# Nanobody variants against a YlbF family regulator

The starting design was a 116-residue nanobody (VHH) that lay across a helical surface of its target, a YlbF family regulator from Tissierellia.

Target sequence: MNIYNSILTFSNDFKNCDEVKEFKKLKKKIDENPENKKIIDDFHKKLYDYQIAKQNGEDVAEKEKQLNELNSILMSNSEISEFMAAEVRISTIMNDIVKMLEETIAE

Starting design: QLQLVESGGGLVQAGGSMRLSCAASGSTIDFASGWHRQAPGKQRELVAAILPVVTVYDDSVKGRFTISRDNTKNTVYLQMNSLKVEDTAVYYCARQLFPGDYRFYWGQGTQVTVSS

Folding the sequences together gives this model.
């Protein structure tokens, strides 16, 4: 079996699925709006800093509070919230793929 | 360590209602929480998800199911109304802590059986 032919077929199907098309459309809108892009980038940086602090065993209570407050601010922006919903749909597909492959290898 | 515990499943007659709960411990971070289900012989499918300002529903449950979140209890709920036999499945809660993190945290699952 030639796995690379299957990989190319999947990549083409993935590129053409509704979830990827919607994500790309919304990401383009974000990239064309520097204000919203900066808000999303700042949110991602705060999440990253939280993750590192938690891994290092630091007290993260203030970082969690700041993230929860920032979530409230993000809720007022429909372009950002639509983009984040599209992100979740992509993440669900990726989780399903990884889970199926892990189960196959473990068999 | 984030742990998710589902409750509220069981047997219900078609047309009935049921509420599932997913209590989380070990972290209060919750980028996205959701409910998935797997019926016998079928692939697991997303039923509903909740993010800061957005809810997402599968078309087959829209108008009948409502996902909600209580941050003070670190708990996510699925209110299921007008249940149908085809809603019979094991229901799993899942949580994504970070955008772009494809490895979700999963509960053990709770059986929902809808009898005609």

Residues are numbered sequentially along each chain, not by an antibody scheme. CDR1 reached target F43, Y50, E64, M84 and V88, while CDR2 covered residues from target M75 to R89. CDR3 bridged two stretches of the target, H44 to Q51 and S91 to E102, and the framework met target N95 and K99.

All structures and outcomes here were computed by structure prediction, and nothing was measured in a lab. Each step was made from, and compared with, the baseline, meaning the best design up to that point.

## Step 1: A32→Y + L51→A

Binder A32 in CDR1 rested on target V88, and L51 in CDR2 on target M84 and V88. The pair of mutations was computed to be favorable and became the baseline. Y32 kept the V88 contact and added a hydrogen bond to target T92, while A51 only grazed V88. Tyrosine's longer reach may have helped, but neither mutation was tested alone.

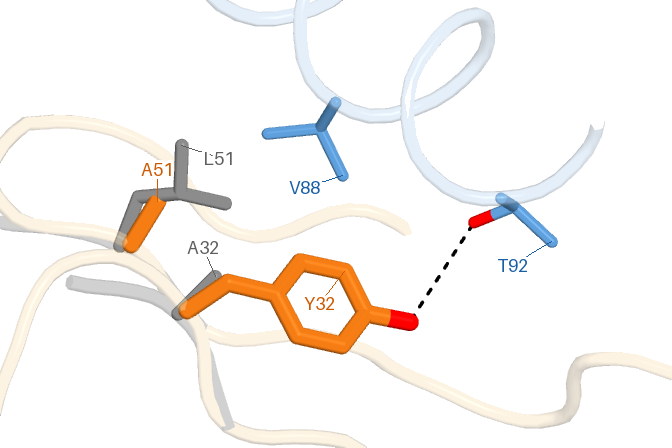
A32→Y + L51→A near target V88 and T92, with the old binder laid onto the new pose, old side chains in gray, new ones in orange and target residues in blue. Only one of the repeated predictions is pictured each time, with dashes for its possible hydrogen bonds; only those that persist from model to model count as bonds in the text.

## Step 2: Y32→L + F104→Y

Binder Y32 contacted target V88 and T92, and F104 in CDR3 covered target S91, T92 and N95. Predicted binding was essentially unchanged, so the baseline stayed. L32 retained V88 but lost the bond to T92, and Y104 made a backbone hydrogen bond to N95. Other CDR3 bonds to N95 rearranged, so gains and losses may have cancelled.

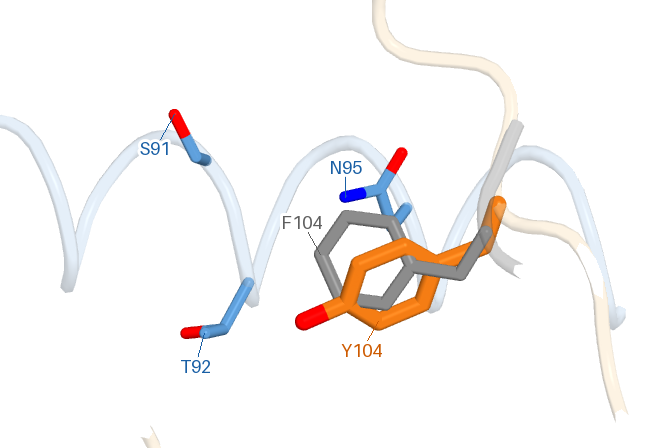
F104→Y beside target S91, T92 and N95.

## Step 3: R103→N + F104→I

In CDR3, R103 formed a salt bridge with target E102, and F104 lay on target S91, T92 and N95. Predicted binding was greatly reduced, and both mutations were dropped. The variant could not be placed reliably, leaving open whether the lost charge or the branched isoleucine was responsible.

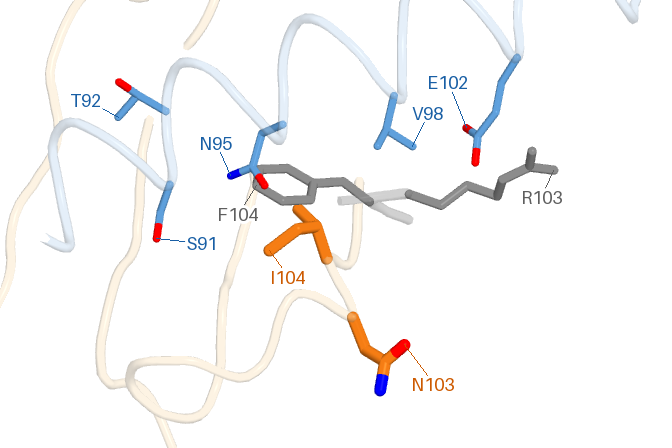
R103→N + F104→I with target S91, T92, N95, V98 and E102.

## Step 4: V53→L

V53 in CDR2 sat among target F43, N71, L74 and M84. Leucine was computed to be unfavorable and was not kept. No dependable pose emerged. Since both side chains are hydrophobic, the cause may have been size or shape.

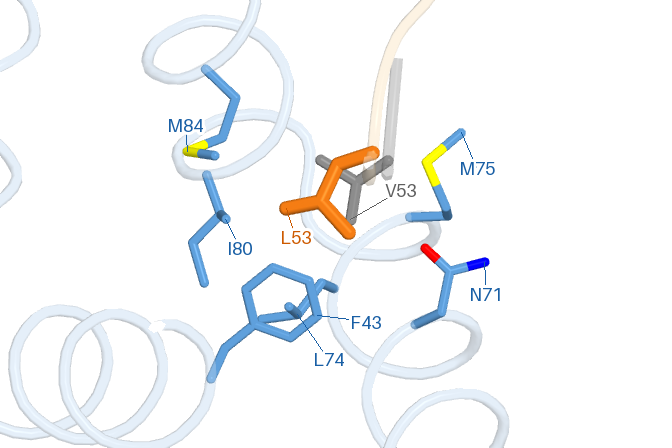
V53→L among target F43, N71, L74, M75 and M84.

## Step 5: P52→M + Y102→W + R103→N

P52 in CDR2 touched target F43. In CDR3, Y102 lay against target S91 and M94 with a backbone hydrogen bond to N95, and R103 paired with target E102. Predicted binding was greatly improved, and all three mutations were carried forward.

M52 reached target F43, L67, L74 and M84, W102 preserved the tyrosine's contacts, and N103 gave up the salt bridge. Binder F31 also gained contact with target F43 and V88. A flexible methionine plausibly suited that hydrophobic cluster, though this step alone could not apportion the credit.

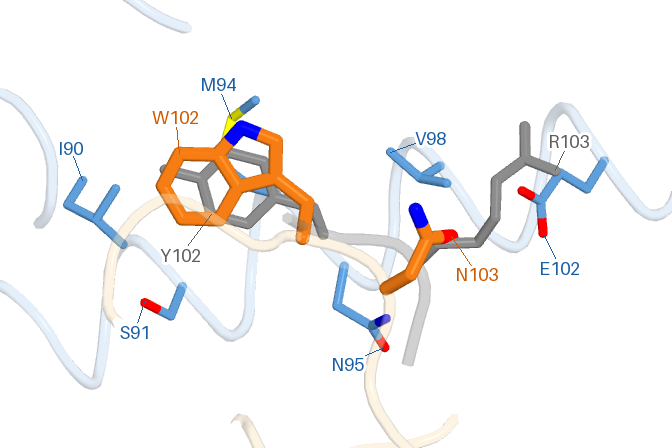
Y102→W + R103→N near target S91, M94, N95, V98 and E102.

## Step 6: N103→R

Binder N103 only brushed target N95, V98 and E102. Restoring arginine left predicted binding about unchanged, and the baseline kept asparagine. The salt bridge to E102 returned but apparently added little, as is common when water competes for the charges. This pointed to F104→I as the likelier problem in step 3, albeit on a different baseline.

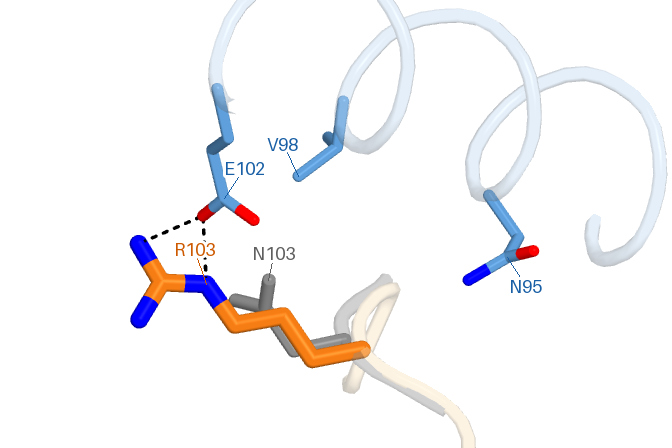
N103→R facing target N95, V98 and E102.

## Step 7: P99→N + F104→T

P99 in CDR3 made light contact with target H44, L47 and E87, while binder F104 covered target S91, T92 and N95. The combination was computed to be strongly unfavorable and was discarded. Its pose was too uncertain to interpret. Losing proline's rigidity or placing a β-branched residue at 104 could each have disturbed the loop.

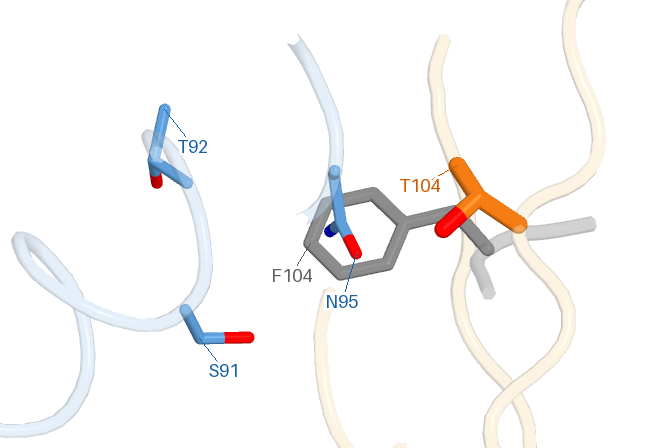
F104→T next to target S91, T92 and N95.

## Step 8: M52→P

Binder M52 nestled among target F43, L67, L74 and M84. With proline back in its place, predicted binding was sharply reduced, so methionine stayed. P52 scarcely reached target F43 and N71. Contacts also lapsed between binder F31 and target F43, binder Y57 and target R89, and binder F104 and target T92. This reversal isolated M52 as an important part of step 5, probably because it filled a hydrophobic space that proline could not.

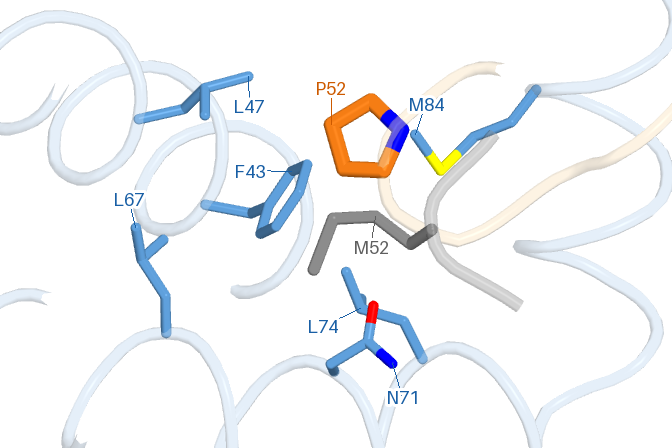
M52→P amid target F43, L67, N71, L74 and M84.

## Step 9: V56→I

V56 in CDR2 fitted against target A85, V88 and R89. The mutation was computed to be highly unfavorable, and valine was retained. I56 held only the V88 contact, which suggested a fit too close to accept even one more carbon.

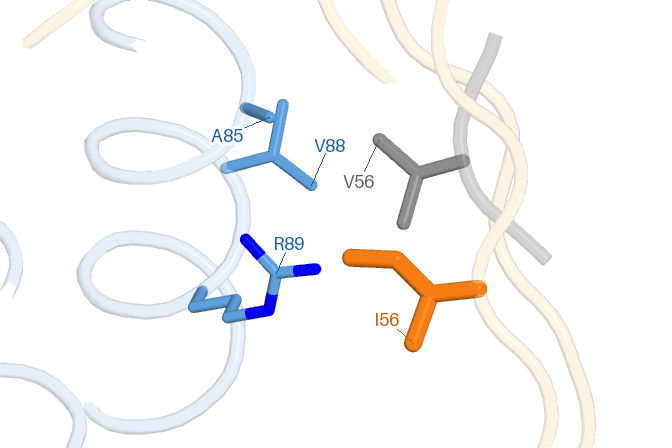
V56→I against target A85, V88 and R89.

## Step 10: F31→Y + Y32→F + V56→Y

All three binder residues met target V88. F31 in CDR1 also touched target F43, L47 and E87, and V56 touched target A85 and R89. Predicted binding was greatly reduced, and the baseline stood. No reliable pose was found. A bulky tyrosine at 56 was a plausible cause given step 9, but the hydroxyl added at 31 or removed at 32 may also have mattered.

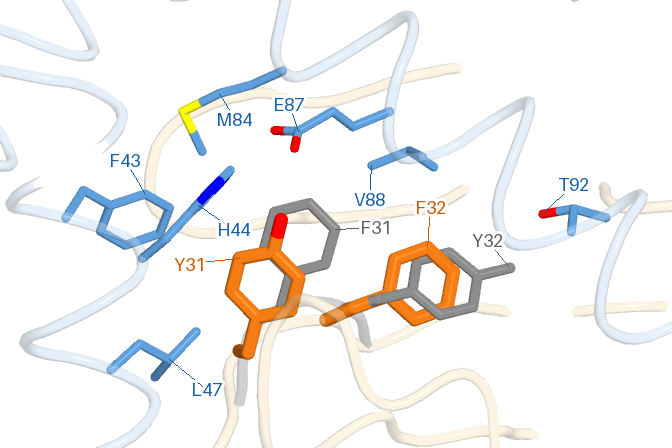
F31→Y + Y32→F near target F43, L47, E87, V88 and T92, with the variant laid onto the earlier design's pose.

## Step 11: I29→Y

I29 in CDR1 leaned on target Y50, E64 and L67 and made a backbone hydrogen bond to target Q51. The mutation was computed to be roughly neutral and was not adopted. Y29 kept those contacts, reached target N68 and added a backbone bond to Y50, while binder H36 lost touch with target T92. The site seemed to have room for a ring without rewarding it.

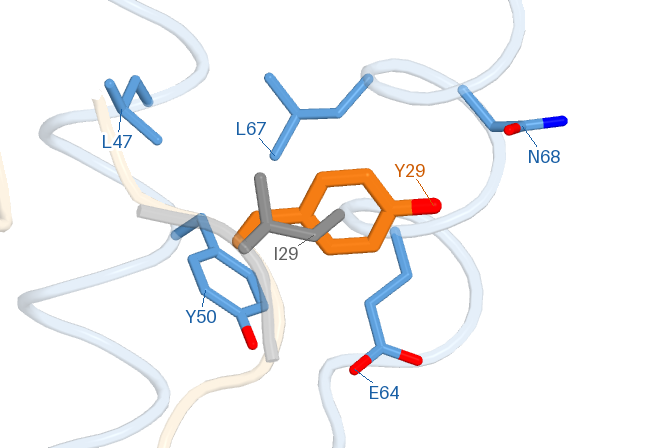
I29→Y alongside target Y50, E64, L67 and N68.

## Step 12: L97→V + W102→Q

In CDR3, L97 rested on target Q51, and W102 on target S91 and M94, with a backbone bond to N95. Predicted binding was heavily reduced, and neither mutation was kept. The binder's placement became uncertain. Removing the aromatic surface over M94 may have been costly, but the shorter residue at 97 could not be ruled out.

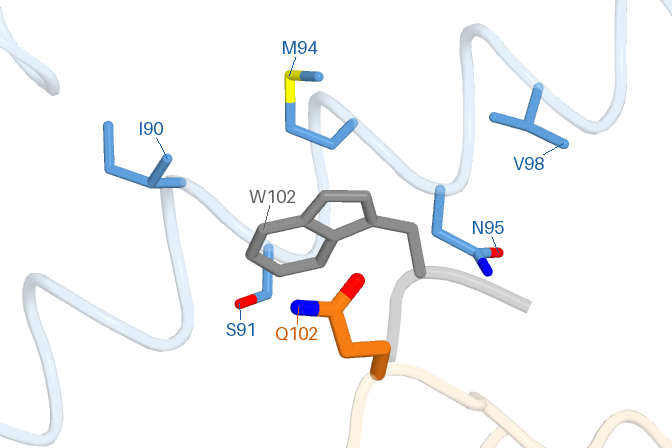
W102→Q near target I90, S91, M94, N95 and V98.

## Step 13: V56→E + F98→N + F104→H

Binder V56 contacted target A85, V88 and R89. In CDR3, F98 lay on target L47, Y48 and Q51, and F104 on target S91, T92 and N95. The set was computed to be strongly unfavorable and was left behind.

Each new residue found a polar partner: E56 formed a salt bridge with target R89, N98 bonded to the backbone of target Y48, and H104 bonded to target N95. However, packing shrank at all three sites, and binder F31 lost target F43 and L47. The new bonds probably could not repay the lost hydrophobic contact.

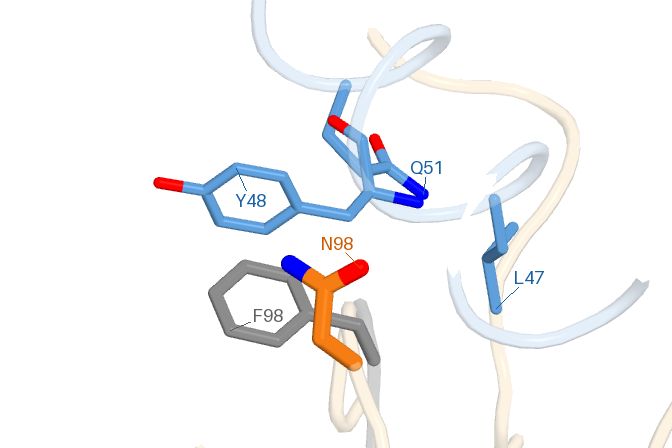
F98→N beside target L47, Y48 and Q51.

## Step 14: F104→A

The ring of binder F104 spanned target S91, T92 and N95. With alanine there, predicted binding was greatly improved, and this variant became the baseline.

A104 sat against N95 and made a backbone hydrogen bond to it. Binder Y32 gained contact with target S91 and a hydrogen bond to N95, and framework H36 bonded to target D96. Framework R44 no longer had its charge close to that of target K99, although binder F31 and V54 lost target F43 and M84, respectively. Removing the ring probably let neighboring residues settle closer. The tyrosine, isoleucine, threonine and histidine tried earlier, always alongside other mutations, may have been too large to allow this.

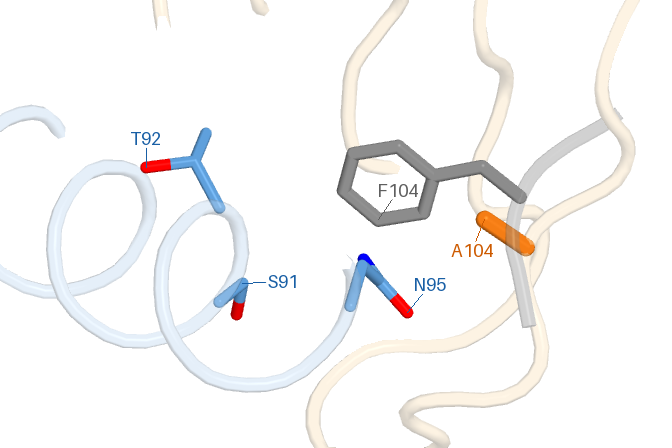
F104→A with target S91, T92 and N95.

## Step 15: S27→I + P99→M

S27 in CDR1 skimmed target Y50, Q51 and K54, and binder P99 now rested on target H44 and L47. The pair was computed to be very unfavorable and was dropped. I27 stayed peripheral, while M99 traded L47 for target E87. Binder F98 lost target I52, and binder V53 lost target L74. As in step 7, proline may have been needed to shape CDR3, though it was never replaced alone.

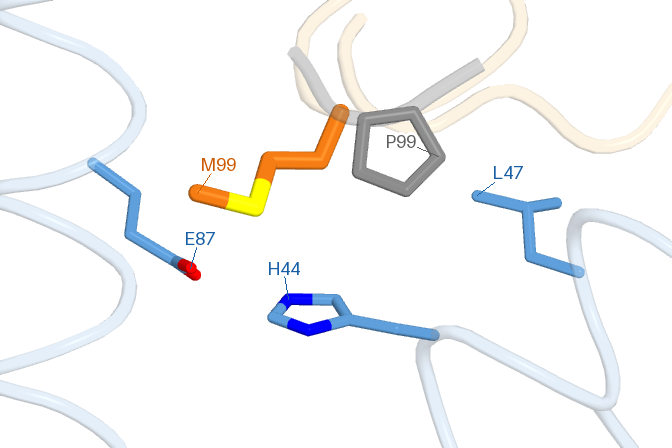
P99→M near target H44, L47 and E87.

## Step 16: Q96→L

Q96 in CDR3 formed a hydrogen bond with target N95. Predicted binding was sharply reduced by leucine, so glutamine remained. L96 hardly met target S91 and N95, binder A104 lost its backbone bond to N95, and binder V53 lost target L74. The glutamine amide likely supported a polar network that leucine could not join.

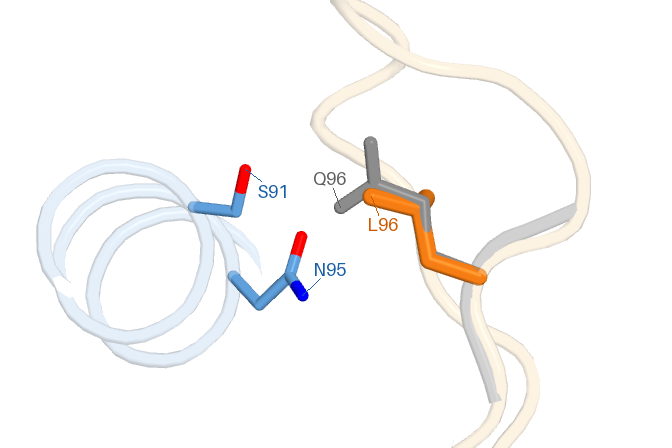
Q96→L facing target S91 and N95.

## Step 17: A51→I + V53→K + D101→A

In CDR2, A51 grazed target M84 and V88, and V53 lay against target N71, L74 and M75. D101 in CDR3 just reached target N95. Together the mutations were computed to be strongly unfavorable, and the baseline held. There was no trustworthy pose to explain this, though a lysine charge on a largely hydrophobic patch was one possible cause.

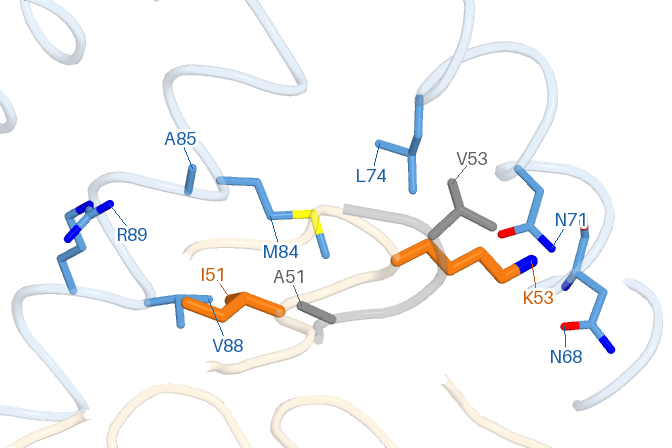
A51→I + V53→K near target N71, L74, M84 and V88, with the variant laid onto the earlier design's pose.

## Step 18: T28→Y + I29→A + V53→E

In CDR1, T28 lightly touched target Y50, K54 and E64, while I29 lay on target Y50, E64 and L67, with backbone bonds to Y50 and Q51. Binder V53 met target N71, L74 and M75. Predicted binding was greatly reduced, and none of the mutations was kept.

Y28 made only glancing contact. A29 lost E64, L67 and the bond to Y50, and E53 lost L74. Uncovering the two target leucines may explain the decline, but the individual effects were not separated.

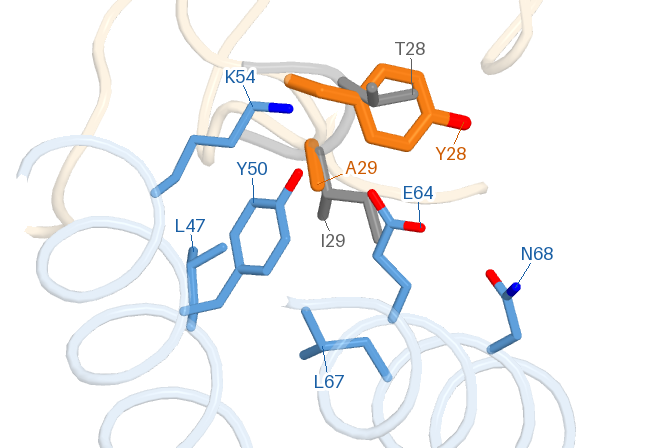
T28→Y + I29→A beside target Y50, K54, E64 and L67.

## The final design

The best design was the one from step 14, carrying A32→Y + L51→A + P52→M + Y102→W + R103→N + F104→A. Its predicted binding was greatly improved over the start, and its interface was modelled with confidence.

Final design: QLQLVESGGGLVQAGGSMRLSCAASGSTIDFYSGWHRQAPGKQRELVAAIAMVVTVYDDSVKGRFTISRDNTKNTVYLQMNSLKVEDTAVYYCARQLFPGDWNAYWGQGTQVTVSS

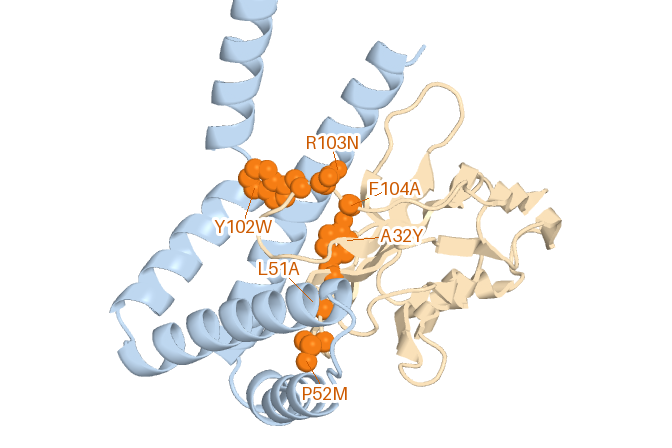
The whole final complex, with the target in pale blue, the binder in pale orange and side chains that differ from the start as orange spheres.

## What this target wants from a binder

The predictions favored closely fitted hydrophobic side chains in CDR2: methionine at 52 for target F43, L67, L74 and M84, with valines at 53 and 56. Around target N95, they favored glutamine at binder position 96 and a small alanine at 104, with binder Y32 and H36 supplying further hydrogen bonds in that region.

Binder F31, F98, P99 and W102 also carried the modelled interface, although the evidence for keeping these rings came only from combined mutations. Position 29 accepted isoleucine or tyrosine, and position 103 accepted asparagine or arginine.

The predictions argued against enlarging or charging the valines at 53 and 56, returning proline to 52, or removing the amide at 96. Added salt bridges brought no evident gain, and trading hydrophobic packing for polar bonds was computed to be costly.